Researcher: The binder covers a helical surface rich in methionine and leucine on a DUF2383 domain-containing protein from Bacillota.

The target, possibly one domain of that protein, is: MNGNAELLNFVYQNAQMGVNTMKQIIDLVGEGALKEYLRKQLVGYEEFQQKARKMLNENGCDENEIGMLDRLKTYLMINAQTMMDRGEDHIAKMLITGSNMGIVEAVQNRKRYENAEKEILKLMEQLQHFEEKNVEELKKFL

The starting design, a 66-residue minibinder, is: MDEKLKKFGDEVMNMSVDEMIDSLEDIRKDIAEKIDGLSPKEKKDAKIKYKAVTEWIKLLKAYRNN

Computed backbone of the complex, before any changes:
């Protein structure tokens, strides 16, 4: 089994959770460098979401809007905790946690479906690197 | 109100979908019951939380129906 749809759905779902998280948190952050960074990250997640949707539809597949219960729970945890503590260091900590989970899952899925199409594996690599860069940039707000 | 939301955030990883929905609906009801007694600044914060919780309930119900 090549895993093409599985990887594309992973990208789509990771990006969807990123978009939803950025939209919730951007309005809670005061004007400044963190808010500007999160706006940039929102655009990045939207681009991944749209590219994954397009590639799924080109392969005759529909996107799965919500794939894993654990990812939904992590989204709710992050957003609830951010509602309780809106300090930039706390927000950065929570977002790093979410991104690291995505990185781990991206590594695992790339190994599991290593025989997927080259373009799909490239998209997974780009997503992993996007999340890794996100972690490094967010450390600046700790 | 904030205590229930904090508890939700701390415990959500161990909840079922139905438990998450029930907890969030209770939080939303608690906000609605208390909002008229809050200062203008506290009302603004409570409305943000009410809106967010409403969106989370929608996401969970969509998940449950898939």

How do they meet?

Modeller: Every structure and binding effect here is computed, and none is measured. Binder helices 1 and 3, with the start of helix 2, lie against a target stretch that includes L69, L72, K73, L76, M77, M83 and M84. Each mutant is built on the best design so far, the baseline, and compared with it.

Researcher: What do K4L in binder helix 1 and P40G in a loop do?

Modeller: The pair is predicted to be advantageous, and becomes the baseline. Neither position touches the target steadily, before or after. Elsewhere, binder D10 gains a hydrogen bond to target Q81 and binder Y63 reaches M68, while binder D45 loses its salt bridge to R86. Glycine may loosen the loop and let the helices settle differently, but the contacts don't establish a cause.

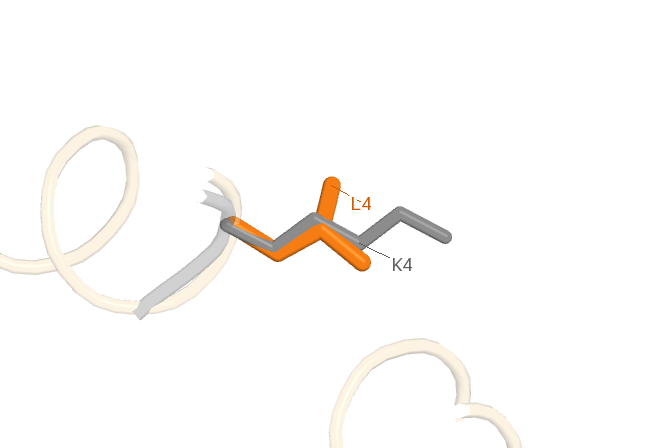
K4L, with no target residue near enough to draw; close-ups show the old side chain in gray, the new in orange and target residues in blue. Each close-up shows one of several predicted models, with close polar atoms joined by dashes; some don't hold up in repeat predictions, and the text doesn't count them.

Researcher: What about D10S in helix 1 with L60Q in helix 3?

Modeller: This mutant is disfavored by the calculation. Serine gives up the hydrogen bond to target Q81. Glutamine still lies against target L72 and L76, but puts a polar amide where leucine offered a hydrocarbon surface. Either could account for the loss.

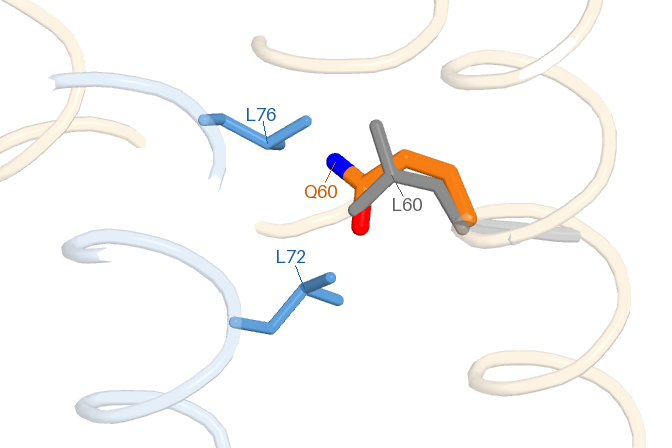
L60Q beside target L72 and L76.

Researcher: And G9A in helix 1 with W56H in helix 3?

Modeller: The calculation favors this mutant, so both substitutions join the baseline. Alanine rests against target Q81, where glycine made a backbone hydrogen bond, and generally stabilizes a helix better. Histidine gives up tryptophan's contacts with target A80 and M83, keeps L76 and N79, and adds a hydrogen bond to N79. Binder V53 now meets M83, while D10 lets go of Q81. A smaller, polar ring may suit the asparagine, though the credit can't be divided.

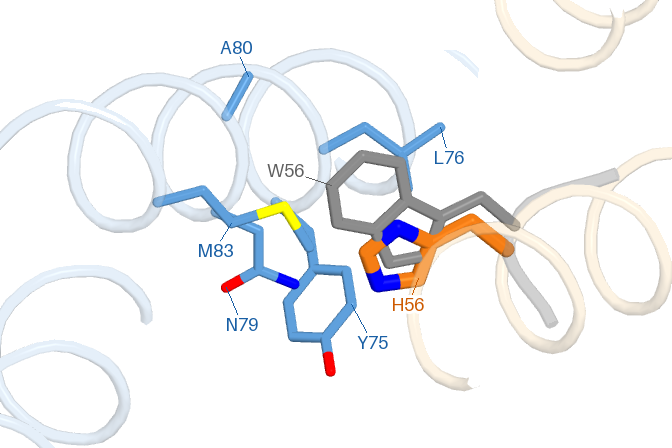
W56H among target Y75, L76, N79, A80 and M83.

Researcher: How does E25K in helix 2 fare with A52T in helix 3?

Modeller: They are predicted to be tolerated, with essentially no change, and the baseline stays. The charge reversal falls at a position with no steady target contact. Threonine sits against target M83, which alanine only grazes, but the extra contact brings no evident net gain.

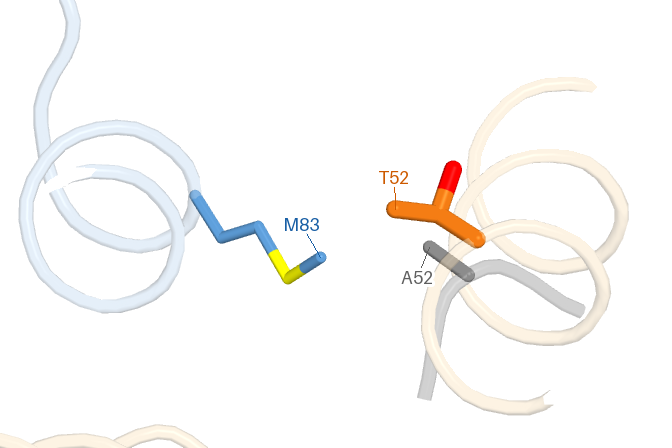
A52T next to target M83.

Researcher: Take V17R in helix 2 and K49R in helix 3.

Modeller: That combination is predicted to be severely damaging. In the baseline, binder V17 covers target L69, and binder K49 hydrogen-bonds to the backbone of M83. The mutant has no reliable docked position, so its contacts are unknown. Arginine is plausibly a poor partner for the leucine, and its broad tip may not reproduce lysine's bond.

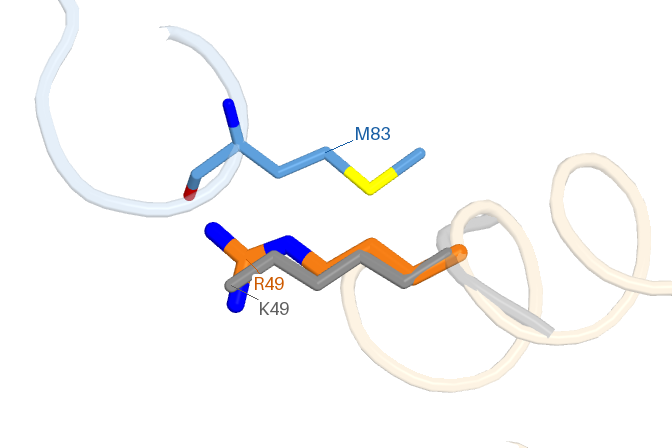
K49R near target M83.

Researcher: Suppose K49R comes with V12F, in helix 1.

Modeller: The calculation strongly disfavors this too. Binder V12 fits against target K73 and M77, where a phenyl ring may be too large, but the mutant can't be placed with confidence. K49R is suspect because both mutants carrying it fare badly, although it never appears alone.

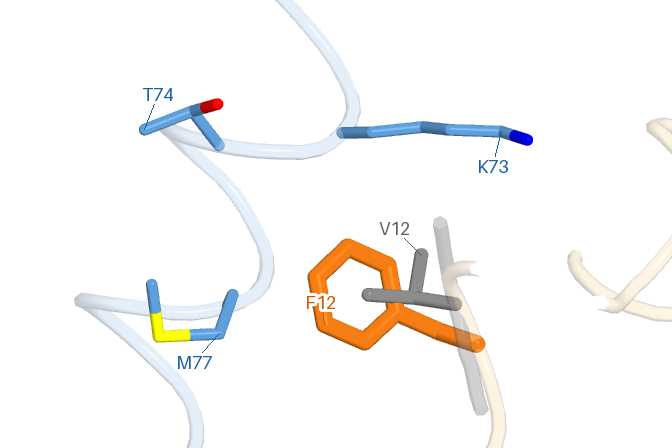
V12F with target K73, T74 and M77.

Researcher: What happens with L5K and K6H, neighbors in helix 1?

Modeller: They are predicted to be very damaging. Binder L5 nestles among target A80, M83 and M84, and K6 lies along M84. No dependable arrangement emerges for the mutant. Putting a charge into that nonpolar patch seems the likelier problem, though histidine also lacks lysine's long, flexible stem.

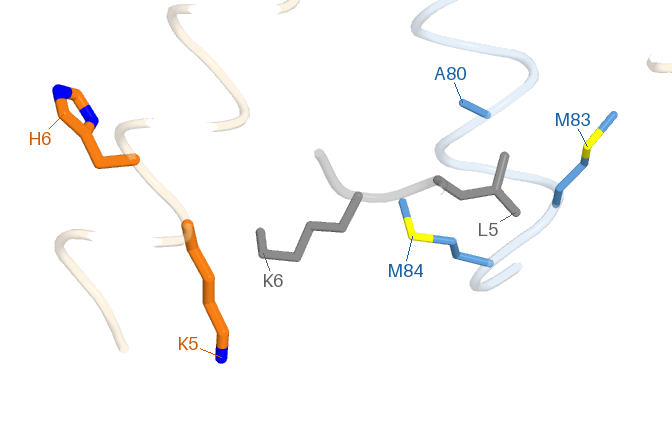
L5K and K6H by target A80, M83 and M84.

Researcher: And M13K in helix 1 with L60F in helix 3?

Modeller: This pair is heavily disfavored by the calculation, which leaves the docking uncertain. Binder M13 lies against target K73 and hydrogen-bonds to it through the backbone, so lysine would bring like charges together. Phenylalanine keeps position 60 hydrophobic, but may fit target L72 and L76 less well than leucine.

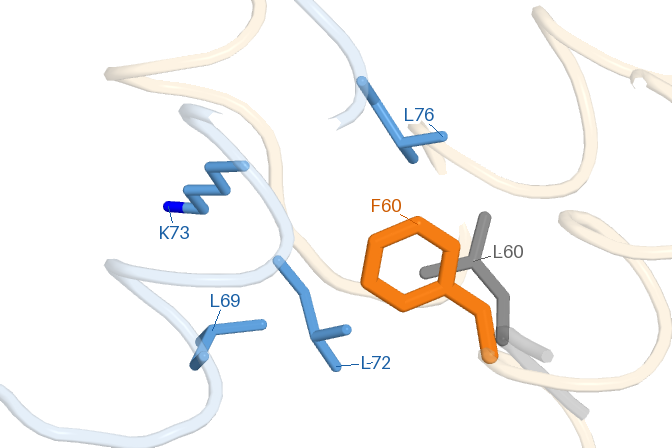
L60F among target L69, L72, K73 and L76.

Researcher: How about D2M in helix 1 and H56S in helix 3?

Modeller: The mutant is predicted to be tolerated, about level with the baseline, which is kept. Methionine settles on target M84, which aspartate hardly reaches. Serine only brushes target L76 and N79 and loses the hydrogen bond, while binder L59 picks up Y75. Either histidine's bond is dispensable or the new packing makes up for it.

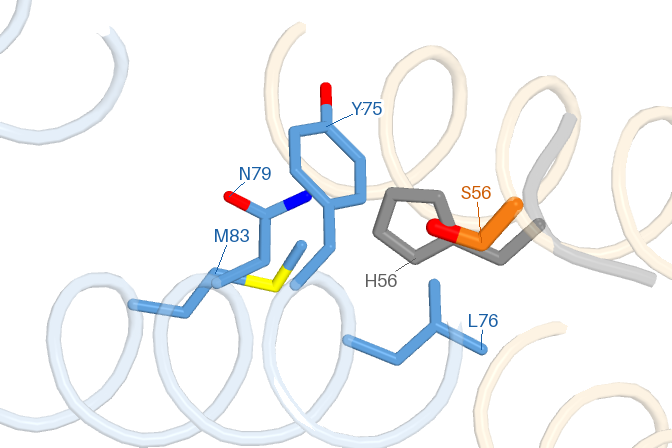
H56S near target Y75, L76, N79 and M83.

Researcher: What of F8K and A9F, both in helix 1?

Modeller: Together they are predicted to be highly damaging. Binder F8 covers target L76, and A9 sits against Q81. Lysine replaces a hydrophobic ring with a charge, and the new phenylalanine may crowd a spot that fits alanine. Both are inferences, since the mutant has no trustworthy bound structure.

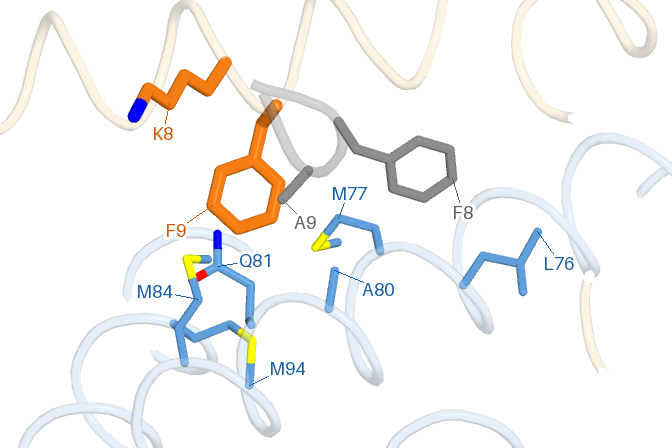
F8K and A9F with target L76, M77, A80, Q81 and M84.

Researcher: What do V53A and L60E do in helix 3?

Modeller: The calculation disfavors them by a wide margin and finds no convincing placement. Alanine shortens the side chain that meets target M83, and glutamate would press a charge against target L72 and L76. Glutamine, phenylalanine and glutamate at 60 all appear in poorer mutants, which suggests a preference for leucine, though each has a partner substitution.

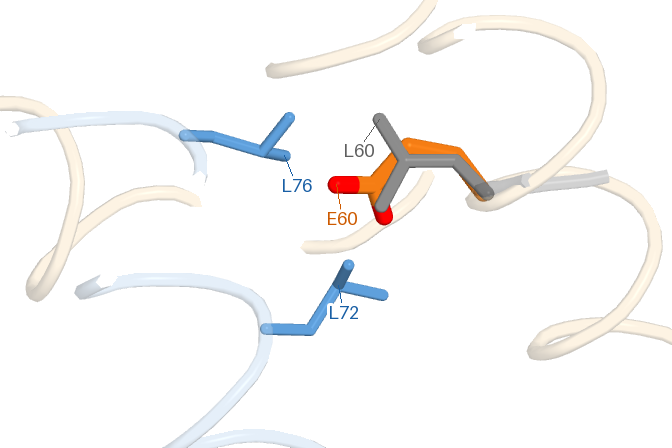
L60E beside target L72 and L76.

Researcher: Consider L5F in helix 1 with Y63V in helix 3.

Modeller: This mutant is predicted to be damaging. Phenylalanine keeps leucine's contacts with target A80, M83 and M84. Valine, however, scarcely reaches L72, whereas tyrosine spans target M68, L69 and L72. Binder L59 moves onto L72, and V53 leaves M83. Losing the tyrosine's broad cover is a plausible cause, but L5F may contribute.

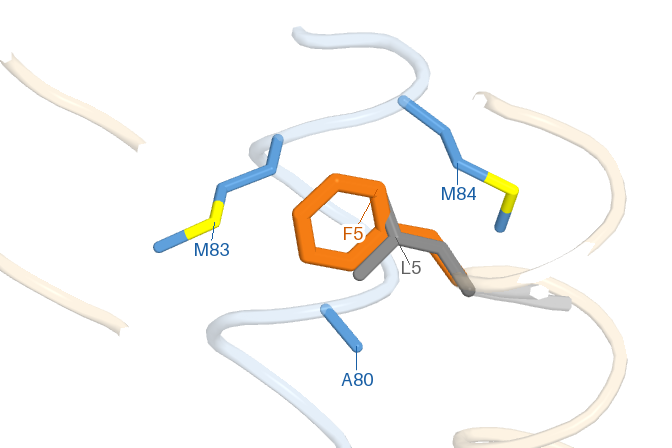
L5F among target A80, M83 and M84.

Researcher: And if L5F is paired with H56L?

Modeller: Then the predicted damage is large. F5 again holds the same target patch. Leucine touches target Y75, L76 and N79 but cannot hydrogen-bond to N79, and binder V53 and Y63 lose M83 and M68 respectively, despite new contacts elsewhere. With L5F shared, H56L appears costlier than Y63V, perhaps because it sets a nonpolar group against the asparagine's amide.

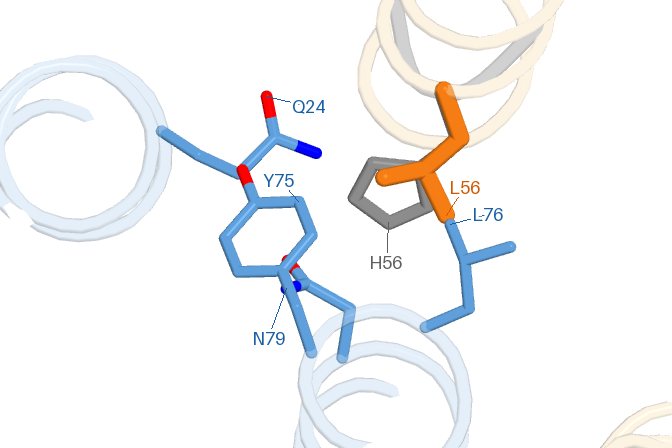
H56L with target Q24, Y75, L76 and N79.

Researcher: What about M13K together with H56F?

Modeller: The calculation strongly disfavors the pair. K13 keeps the backbone hydrogen bond to target K73 but loses methionine's packing, as might be expected between two positive side chains. Phenylalanine contacts target L76, N79 and M83, without histidine's bond. Binder A9 and V53 also lose their contacts, with Q81 and M83, so the bigger ring may shift the fit.

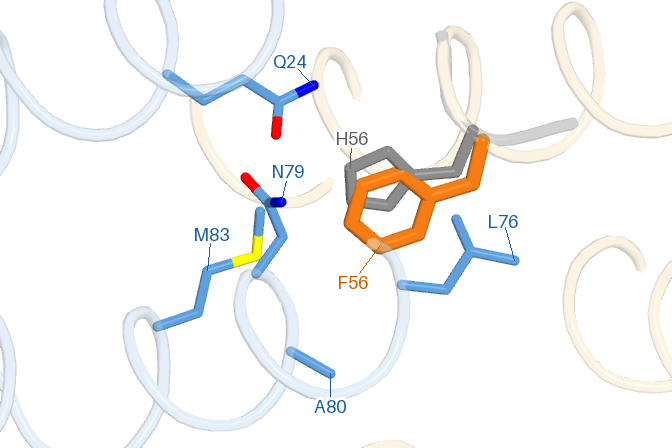
H56F with target Q24, L76, N79, A80 and M83.

Researcher: How do A9G in helix 1 and M20A in helix 2 compare?

Modeller: They are predicted to be very damaging. Glycine only skims target M77, A80 and Q81, and alanine at 20 loses methionine's hold on target K73. Binder V53 and Y63 also slip off M83 and M68. Earlier baselines dock with glycine at 9, so M20A is a reasonable suspect, though both substitutions remove packing.

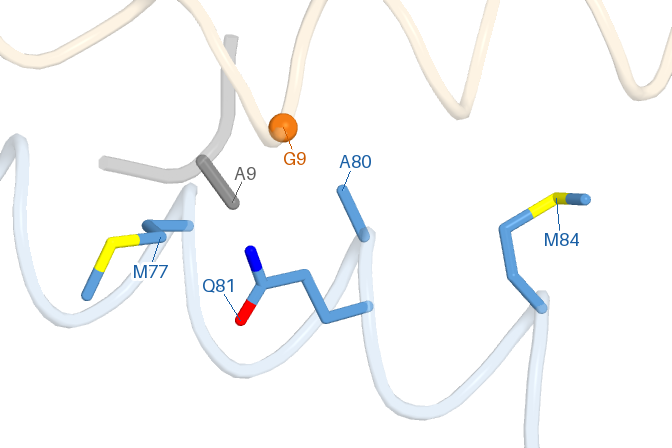
A9G near target M77, A80, Q81 and M84.

Researcher: And K6I in helix 1 with V53W in helix 3?

Modeller: This mutant is sharply disfavored by the calculation. Isoleucine still meets target M84. Tryptophan retains M83 and extends to L76, while binder H56 trades its packing on N79 for Y75. The bulky ring may displace the histidine, but the contacts alone don't explain so large a loss.

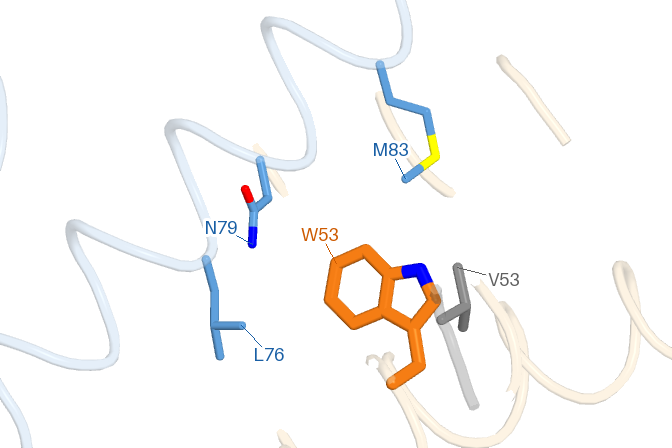
V53W by target L76, N79 and M83.

Researcher: What does A9K do with H56I?

Modeller: The pair is predicted to be severely damaging. Lysine stretches across target M77, Q81 and M84, touching more than alanine but bringing a charge near the methionines. Isoleucine keeps L76 and loses N79 entirely. Like leucine and phenylalanine at 56, it offers no polar partner for that asparagine.

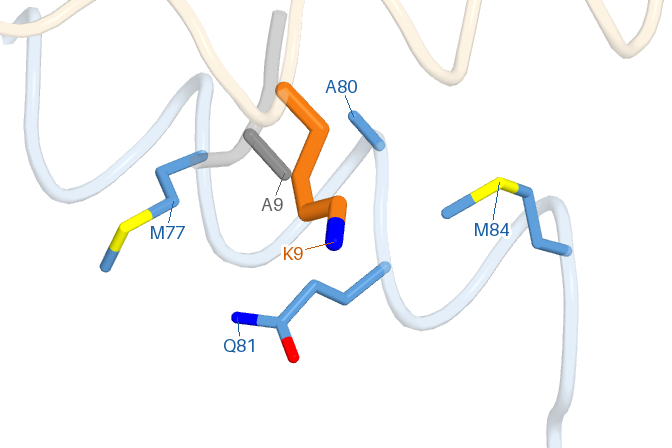
A9K among target M77, A80, Q81 and M84.

Researcher: Which design comes out best overall?

Modeller: The one carrying K4L, G9A, P40G and W56H. It is predicted to be far better than the starting design, and its interface is modelled with confidence.

Its sequence is: MDELLKKFADEVMNMSVDEMIDSLEDIRKDIAEKIDGLSGKEKKDAKIKYKAVTEHIKLLKAYRNN

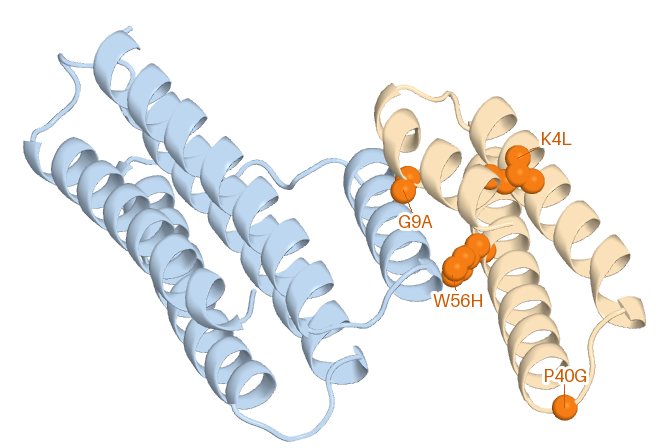
The final complex, with the target in pale blue, the binder in pale orange and side chains that differ from the start as orange spheres.

Researcher: So what does this target want from a binder?

Modeller: The predictions favor closely fitted hydrophobic side chains along its helical surface. Binder L5 covers target A80, M83 and M84, with K6 alongside M84 and V53 on M83. Binder F8 and L60 cover L76, while V17, L60 and Y63 share the patch formed by M68, L69 and L72. Around target K73 they favor uncharged packing from V12, M13 and M20, with backbone hydrogen bonds from M13 and M15. Binder K49 adds a bond to the M83 backbone.

They also favor a small alanine at 9, facing target Q81, and a polar residue at 56, facing N79: histidine, or serine in the company of D2M.

They disfavor new charges on the hydrophobic patches, lysine beside target K73, added bulk at 9, 12 or 53, trimming M20 or Y63, and replacing H56 with leucine, isoleucine or phenylalanine. Arginine at 49 is suspect too. Because all substitutions come in pairs, each preference at a single position remains an inference.